Mutations in a minibinder against a PemK/MazF family toxin

The target is a type II toxin-antitoxin system PemK/MazF family toxin from Actinomycetota, possibly one domain of it.

Target sequence: MPRSVVVALVMRTARGIPTEVRLDNADGMPRECAISFDNLRTVPKALLVDRIAVLSRSRLSEVCAALDFALGC

Starting binder sequence: PSPMVVKIEQILEILELFLDRGFLDVPGFNRLIERFIDSILEHIKDMPKEILKELLDFFKRLREHEDKLSKKAQEKIEEIIKALEKEIAN

Computed backbone of the complex, before any changes:
Amino acid sequence: MPRSVVVALVMRTARGIPTEVRLDNADGMPRECAISFDNLRTVPKALLVDRIAVLSRSRLSEVCAALDFALGC
Amino acid sequence: PSPMVVKIEQILEILELFLDRGFLDVPGFNRLIERFIDSILEHIKDMPKEILKELLDFFKRLREHEDKLSKKAQEKIEEIIKALEKEIAN
């Protein structure tokens, strides 16, 4: 069982760049924000204390596009 | 390992989630796989054998679902499997 997981930071303010996926109340978030795929982190699972929302399948194409762009940088 | 090798390893973990959940028909997935393969090939000489073996396992598992992938992605998957096997054997 892995003790670490890869995470992407969620930021209050979107920079408006292709490596971001914007979220809002429709995604289950308490306010508008953005997932950033520019700078993935590996963290201990123990730091993950609450699940706020689960990303819907409809957002996965945006995740793919963001990751595609991040690999091109 | 280089920053790109670290990024490749982190993106691998995300792609394993897509594979485990069966999210292979998501728009953009084939393009992402093709880009991922290109990045691996560019940095393959810099990769520790442990990472090479993780990548090989992933692509062998992805190949089991190739009927859900484009023909181009299928061809690139065969290419990367051969390249990884060769590099591991070094």
């Amino acid at each position: 069982m892995p003790r670490s997981v890869v995470v992407a930071l969620v930021m209050r303010t979107a920079r408006g760049i292709p490596t971001e996926v914007r979220l809002d109340n429709a995604d289950g978030m308490p306010r508008e924000c953005a997932i950033s795929f520019d700078n993935l982190r590996t963290v201990p699972k123990a730091l993950l204390v609450d699940r706020i929302a689960v990303l819907s399948r409809s957002r996965l194409s945006e995740v793919c596009a963001a990751l595609d762009f991040a690999l091109g940088c | 390992p280089s920053p790109m090798v670290v990024k490749i390893e982190q993106i691998l973990e995300i792609l394993e989630l897509f594979l485990d959940r069966g999210f292979l028909d998501v728009p953009g997935f084939n393009r992402l796989i093709e880009r991922f393969i290109d990045s691996i090939l560019e940095h393959i000489k810099d990769m520790p054998k442990e990472i090479l073996k993780e990548l090989l396992d992933f692509f062998k598992r992805l190949r089991e679902h190739e009927d859900k992938l484009s023909k181009k992605a299928q061809e690139k998957i065969e290419e990367i499997i051969k390249a990884l096997e060769k590099e591991i054997a070094n």

The structures and binding effects described here, however plausible, are computed predictions and have not been measured.

In this model, mutating glutamate 13 to glutamine and phenylalanine 23 to leucine appears to improve binding. Gln13, in the binder's first helix, rests on target Val6 as the glutamate did, and Leu23, in the following loop, keeps the contact with target Leu60. Binder Pro27 gains a backbone hydrogen bond to target Ser61. A neutral side chain may suit the nonpolar valine better, but the two effects cannot be separated. This design becomes the incumbent.

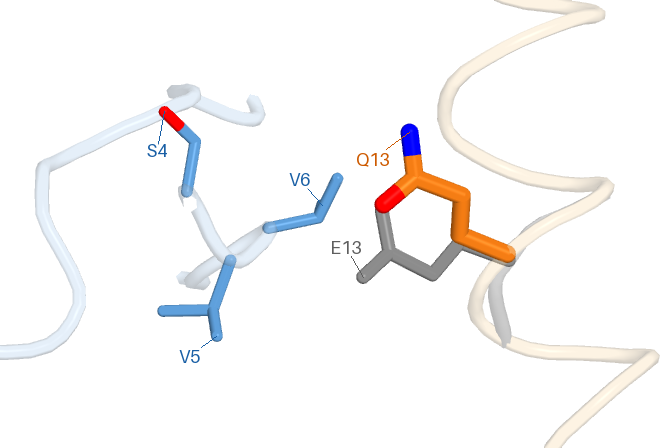
Glutamate 13 to glutamine beside target Ser4, Val5 and Val6, with the old side chain gray, the new one orange and target residues blue. Here and below, any dashes link polar atoms that lie close in one sampled model; the text follows the consensus of the predictions, so the two can differ.

For methionine 4 to arginine with aspartate 25 to proline, the predicted outcome is about the same affinity. In the first helix, Met4 only grazes target Leu71, whereas Arg4 hydrogen bonds to the backbone of target Leu71 and Cys73. The proline removes the binder loop's salt bridge to target Arg57. Gain and loss may cancel, and the incumbent stays.

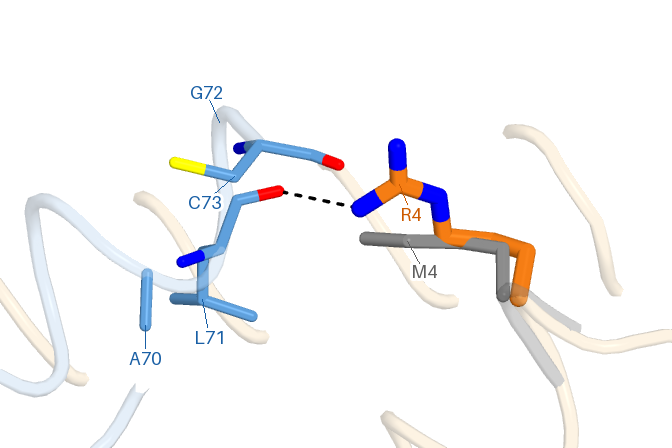
Methionine 4 to arginine, with target Ala70, Leu71, Gly72 and Cys73.

With phenylalanine 36 to leucine, glutamate 50 to lysine and aspartate 57 to glutamate, the modelled association improves. Leu36, in the second helix, takes over the phenylalanine's contact with target Leu71. Binder positions 50 and 57, in the third helix, have no lasting target contact before or after. Better fit or a steadier helix could contribute, but the contacts do not say. All three mutations are carried forward.

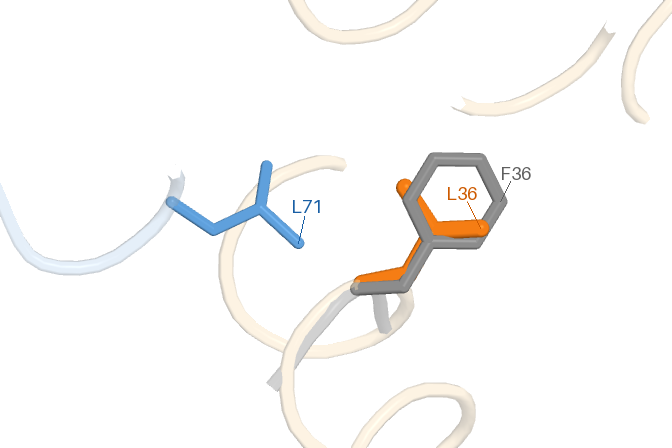
Phenylalanine 36 to leucine, with target Leu71.

In silico, the design with phenylalanine 29 to leucine and glutamate 54 to aspartate declines in affinity relative to the incumbent. Leu29, in the second helix, still meets target Cys64, but binder Pro27 loses its hydrogen bond to target Ser61. Position 54, in the third helix, is off the interface. Leucine may fill the space less well than the ring, or aspartate may weaken the helix. Neither is kept.

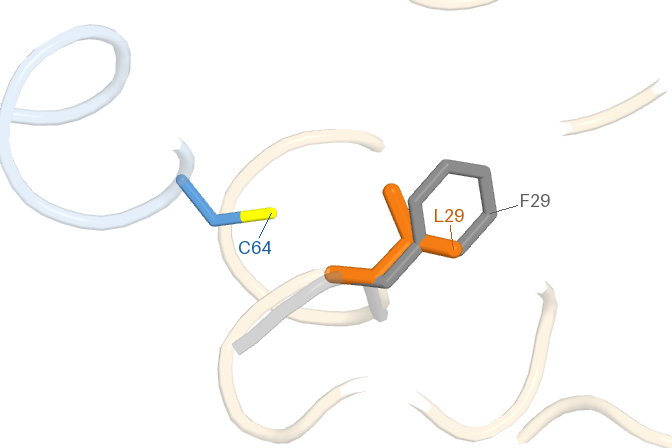
Phenylalanine 29 to leucine, with target Cys64.

Isoleucine 37 to valine and phenylalanine 58 to leucine appear, in the model, to weaken binding. These positions in the second and third helices make no stable target contact in either form, and binder Arg35 even gains a hydrogen bond to the backbone of target Asp68. Both mutations shrink hydrophobic side chains, so the binder's own packing may suffer. The incumbent stays.

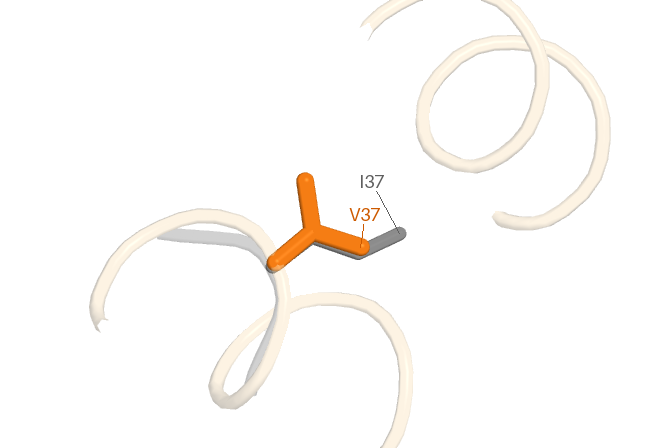
Isoleucine 37 to valine, with no target residue near enough to draw.

For phenylalanine 29 to leucine with glutamate 34 to valine, the prediction is a large loss of affinity. Binder Leu29 again touches target Cys64, while position 34 in the same helix stays off the target. The contacts do not explain so large a drop, though valine is a poor helix former. Both Leu29 designs are rejected, which casts suspicion on that mutation without isolating it.

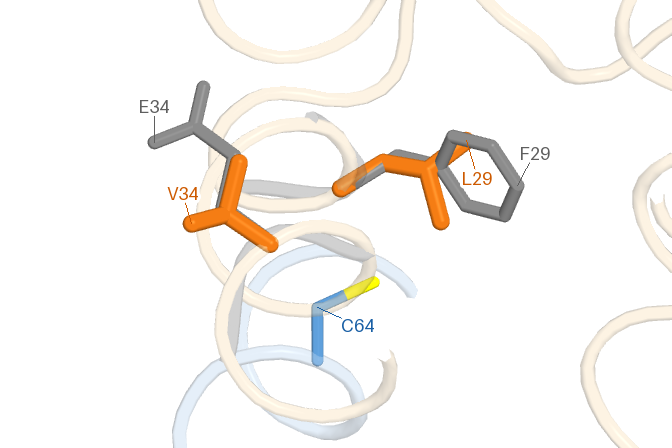
Phenylalanine 29 to leucine and glutamate 34 to valine, with target Cys64.

With glutamine 13 to phenylalanine and arginine 35 to tyrosine, the computed association deteriorates sharply, and the binder cannot be placed reliably. In the incumbent, Gln13 lies on target Val6, while Arg35 of the second helix leans on target Leu71 and forms a salt bridge with Asp68. Tyrosine cannot supply that positive charge, a plausible cause, although the ring at 13 may also be too bulky. Both are dropped.

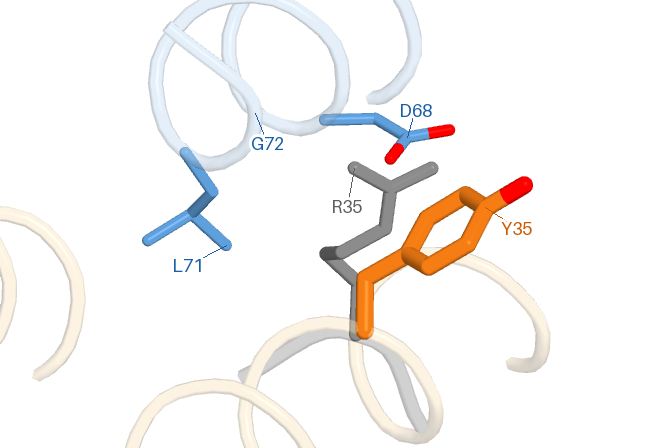
Arginine 35 to tyrosine, with target Asp68, Leu71 and Gly72.

The design with isoleucine 8 to phenylalanine and arginine 31 to lysine falls below the incumbent in predicted affinity. Phe8, in the first helix, presses on target Leu71, which the isoleucine only brushes, but binder Ile11 loses its contact with target Leu67. Position 31, in the second helix, only skims target Asp68 in either form in this comparison. The added ring may displace useful packing, and neither mutation is kept.

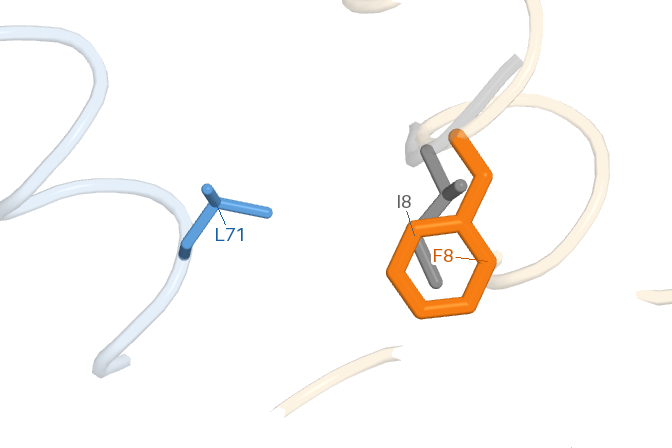
Isoleucine 8 to phenylalanine, with target Leu71.

In this model, glutamate 16 to isoleucine and serine 70 to aspartate appear to strengthen binding. Neither position, one in the first helix and one in a later loop, holds a target contact before or after, and binder Gln10 loses its hydrogen bond to target Thr42. The contacts leave the gain unexplained. This design becomes the incumbent.

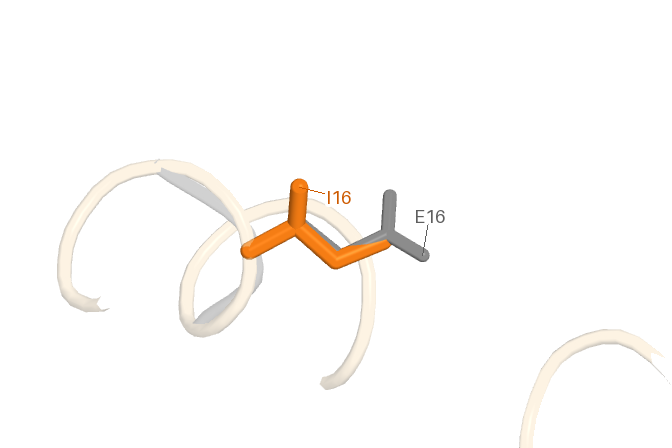
Glutamate 16 to isoleucine, with no target residue within drawing range.

For proline 1 to methionine, arginine 31 to lysine and alanine 83 to glutamate, the expected outcome is essentially unchanged affinity. Binder Lys31 lies against target Asp68 and preserves the arginine's salt bridge, suggesting that either positive residue can serve. The other positions, at the binder's N-terminus and in its fourth helix, do not engage the target. The incumbent stays.

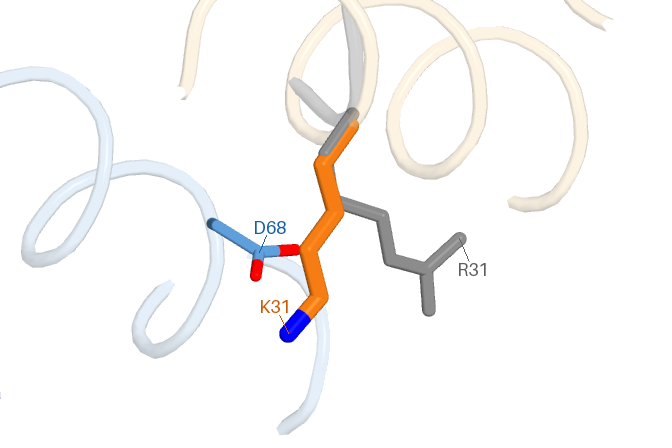
Arginine 31 to lysine, with target Asp68.

With isoleucine 14 to leucine and aspartate 25 to leucine, the modelled association seems to hold. Leu14, in the first helix, keeps target Val6 and Leu40 but trades Leu67 for Phe37, and neighboring contacts rearrange. Leu25 gives up the salt bridge to target Arg57. That bridge has now gone twice without a net cost, so it may be dispensable, though companion mutations could compensate. The incumbent is retained.

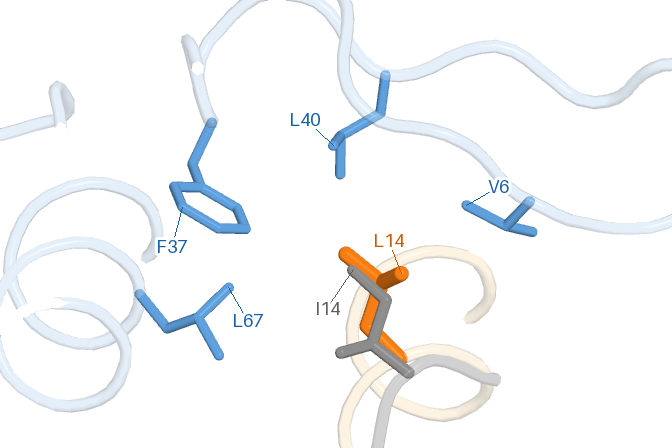
Isoleucine 14 to leucine, with target Val6, Phe37, Leu40 and Leu67.

In silico, the design with arginine 31 to aspartate, leucine 32 to valine and serine 39 to leucine loses affinity. All three lie in the second helix. Val32 still touches target Cys64, Leu67 and Asp68, and Leu39 packs against target Leu71, which the serine scarcely reaches. Asp31, however, replaces the salt bridge to target Asp68 with a like charge. Repulsion is a likely contributor, perhaps with looser packing by valine. None is kept.

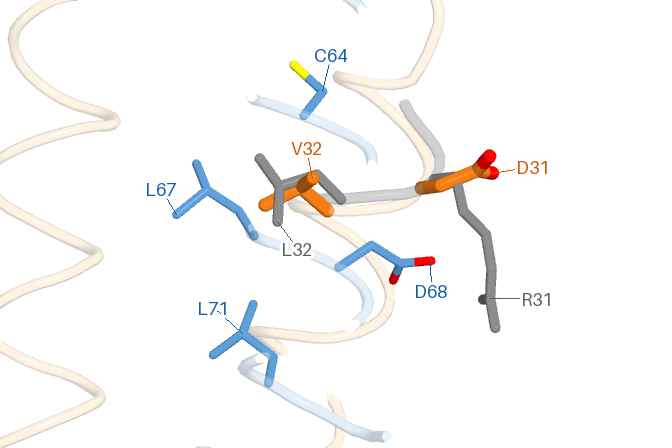
Leucine 32 to valine and arginine 31 to aspartate, with target Cys64, Leu67, Asp68 and Leu71.

Glutamine 10 to glutamate, isoleucine 11 to tyrosine and proline 27 to leucine appear, in the model, to leave the binder far worse at binding. In the first helix, Glu10 still touches target Val6 and Leu40 but loses the hydrogen bond to the Leu40 backbone, as expected when an amide donor becomes a carboxylate. Tyr11 keeps the isoleucine's partners, target Leu67 and Leu71, adds Leu40 and Ala70, and bonds to the Phe37 backbone. In the loop, Leu27 loses the proline's hydrogen bond and close fit to target Ser61. The tyrosine's wider reach does not rescue the design, and the incumbent stays.

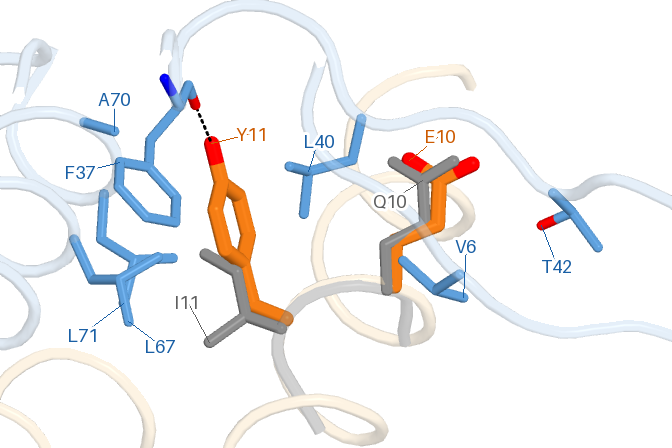
Isoleucine 11 to tyrosine and glutamine 10 to glutamate, with target Val6, Phe37, Leu40, Thr42, Leu67, Ala70 and Leu71.

For leucine 32 to tyrosine with leucine 36 to asparagine, the predicted outcome is a large loss of affinity, with no trustworthy binding arrangement. In the incumbent, Leu32 sits against target Cys64, Leu67 and Asp68, and Leu36 covers target Leu71. Tyrosine may crowd the first site, while polar asparagine probably suits the second poorly. Both are discarded.

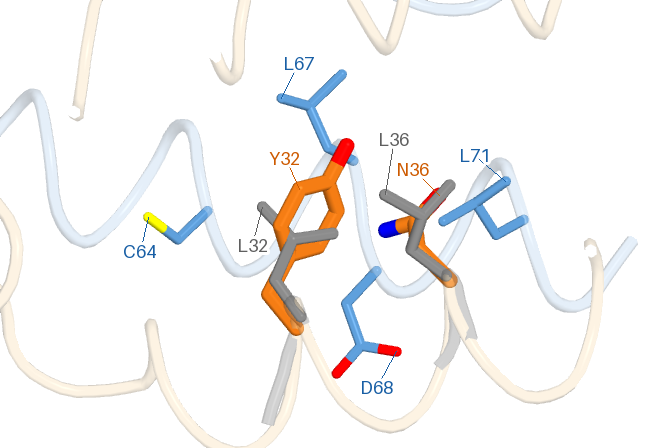
Leucine 32 to tyrosine and leucine 36 to asparagine, laid onto the earlier design's pose, with target Cys64, Leu67, Asp68 and Leu71.

With phenylalanine 29 to methionine and leucine 36 to lysine, the computed association deteriorates severely, and the binder's placement is again uncertain. These mutations remove the ring from target Cys64 and put a charge where leucine covers target Leu71. Together with the asparagine design, this suggests that position 36 needs a hydrophobic residue, though neither design isolates it. The incumbent stays.

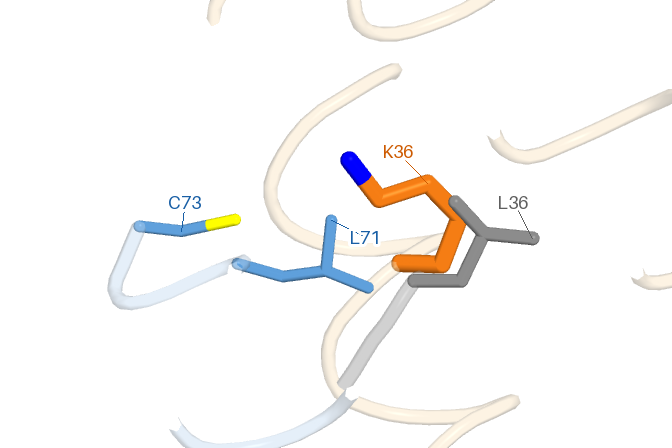
Leucine 36 to lysine, with target Leu71 and Cys73.

The design with methionine 4 to arginine and lysine 7 to tyrosine improves on the incumbent in predicted affinity. Lys7, in the first helix, hydrogen bonds to the backbone of target Ala70. Tyr7 instead lies against target Leu40 and Ala70 and bonds to the Phe37 backbone, while Arg4 exchanges methionine's glancing touch on target Leu71 for bonds to the Ala70 and Cys73 backbone. Binder Gln10 regains its bond to target Thr42. The pair may cooperate, with arginine taking over lysine's role and tyrosine adding nonpolar contact. Both are kept.

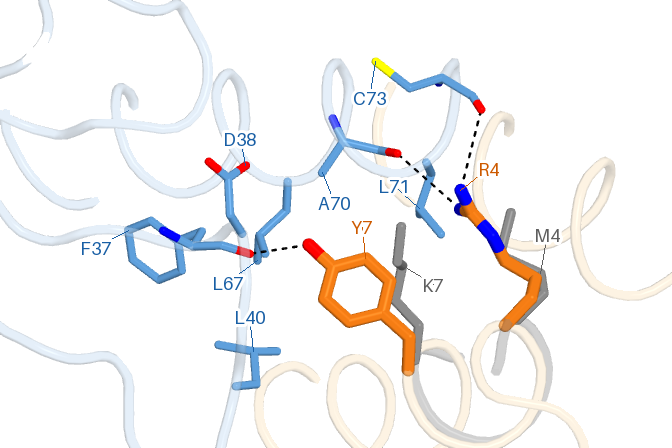
Lysine 7 to tyrosine and methionine 4 to arginine, with target Phe37, Asp38, Leu40, Leu67, Ala70, Leu71 and Cys73.

This last incumbent is the best design overall, with a confidently modelled interface and far better predicted binding than the start. It carries Arg4, Tyr7, Gln13, Ile16, Leu23, Leu36, Lys50, Glu57 and Asp70.

Final binder sequence: PSPRVVYIEQILQILILFLDRGLLDVPGFNRLIERLIDSILEHIKDMPKKILKELLEFFKRLREHEDKLDKKAQEKIEEIIKALEKEIAN

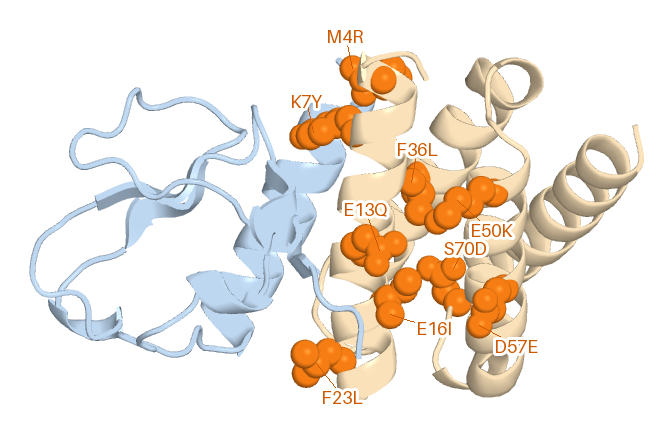
The final complex, with the target pale blue, the binder pale orange and side chains that differ from the start as orange spheres.

The predictions favor hydrophobic cover along the target's Leu60, Cys64, Leu67 and Leu71, supplied by binder Ile11, Ile14, Phe18, Leu23, Val26, Phe29, Leu32 and Leu36, with Pro27 against target Ser61. Around this core, they favor hydrogen bond donors at binder positions 4, 7 and 10 for the target's backbone, neutral glutamine at 13 beside target Val6, and positive residues at 31 and 35 facing target Asp68. Binder Asp25 appears more negotiable. Since mutations were always combined, the cautions are inferences: avoid negative charge at 10 or 31, polar residues at 36, new aromatic bulk at 8, 11, 13, 32 or 35, replacing Phe29, and trimming the binder's hydrophobic residues at 37 and 58.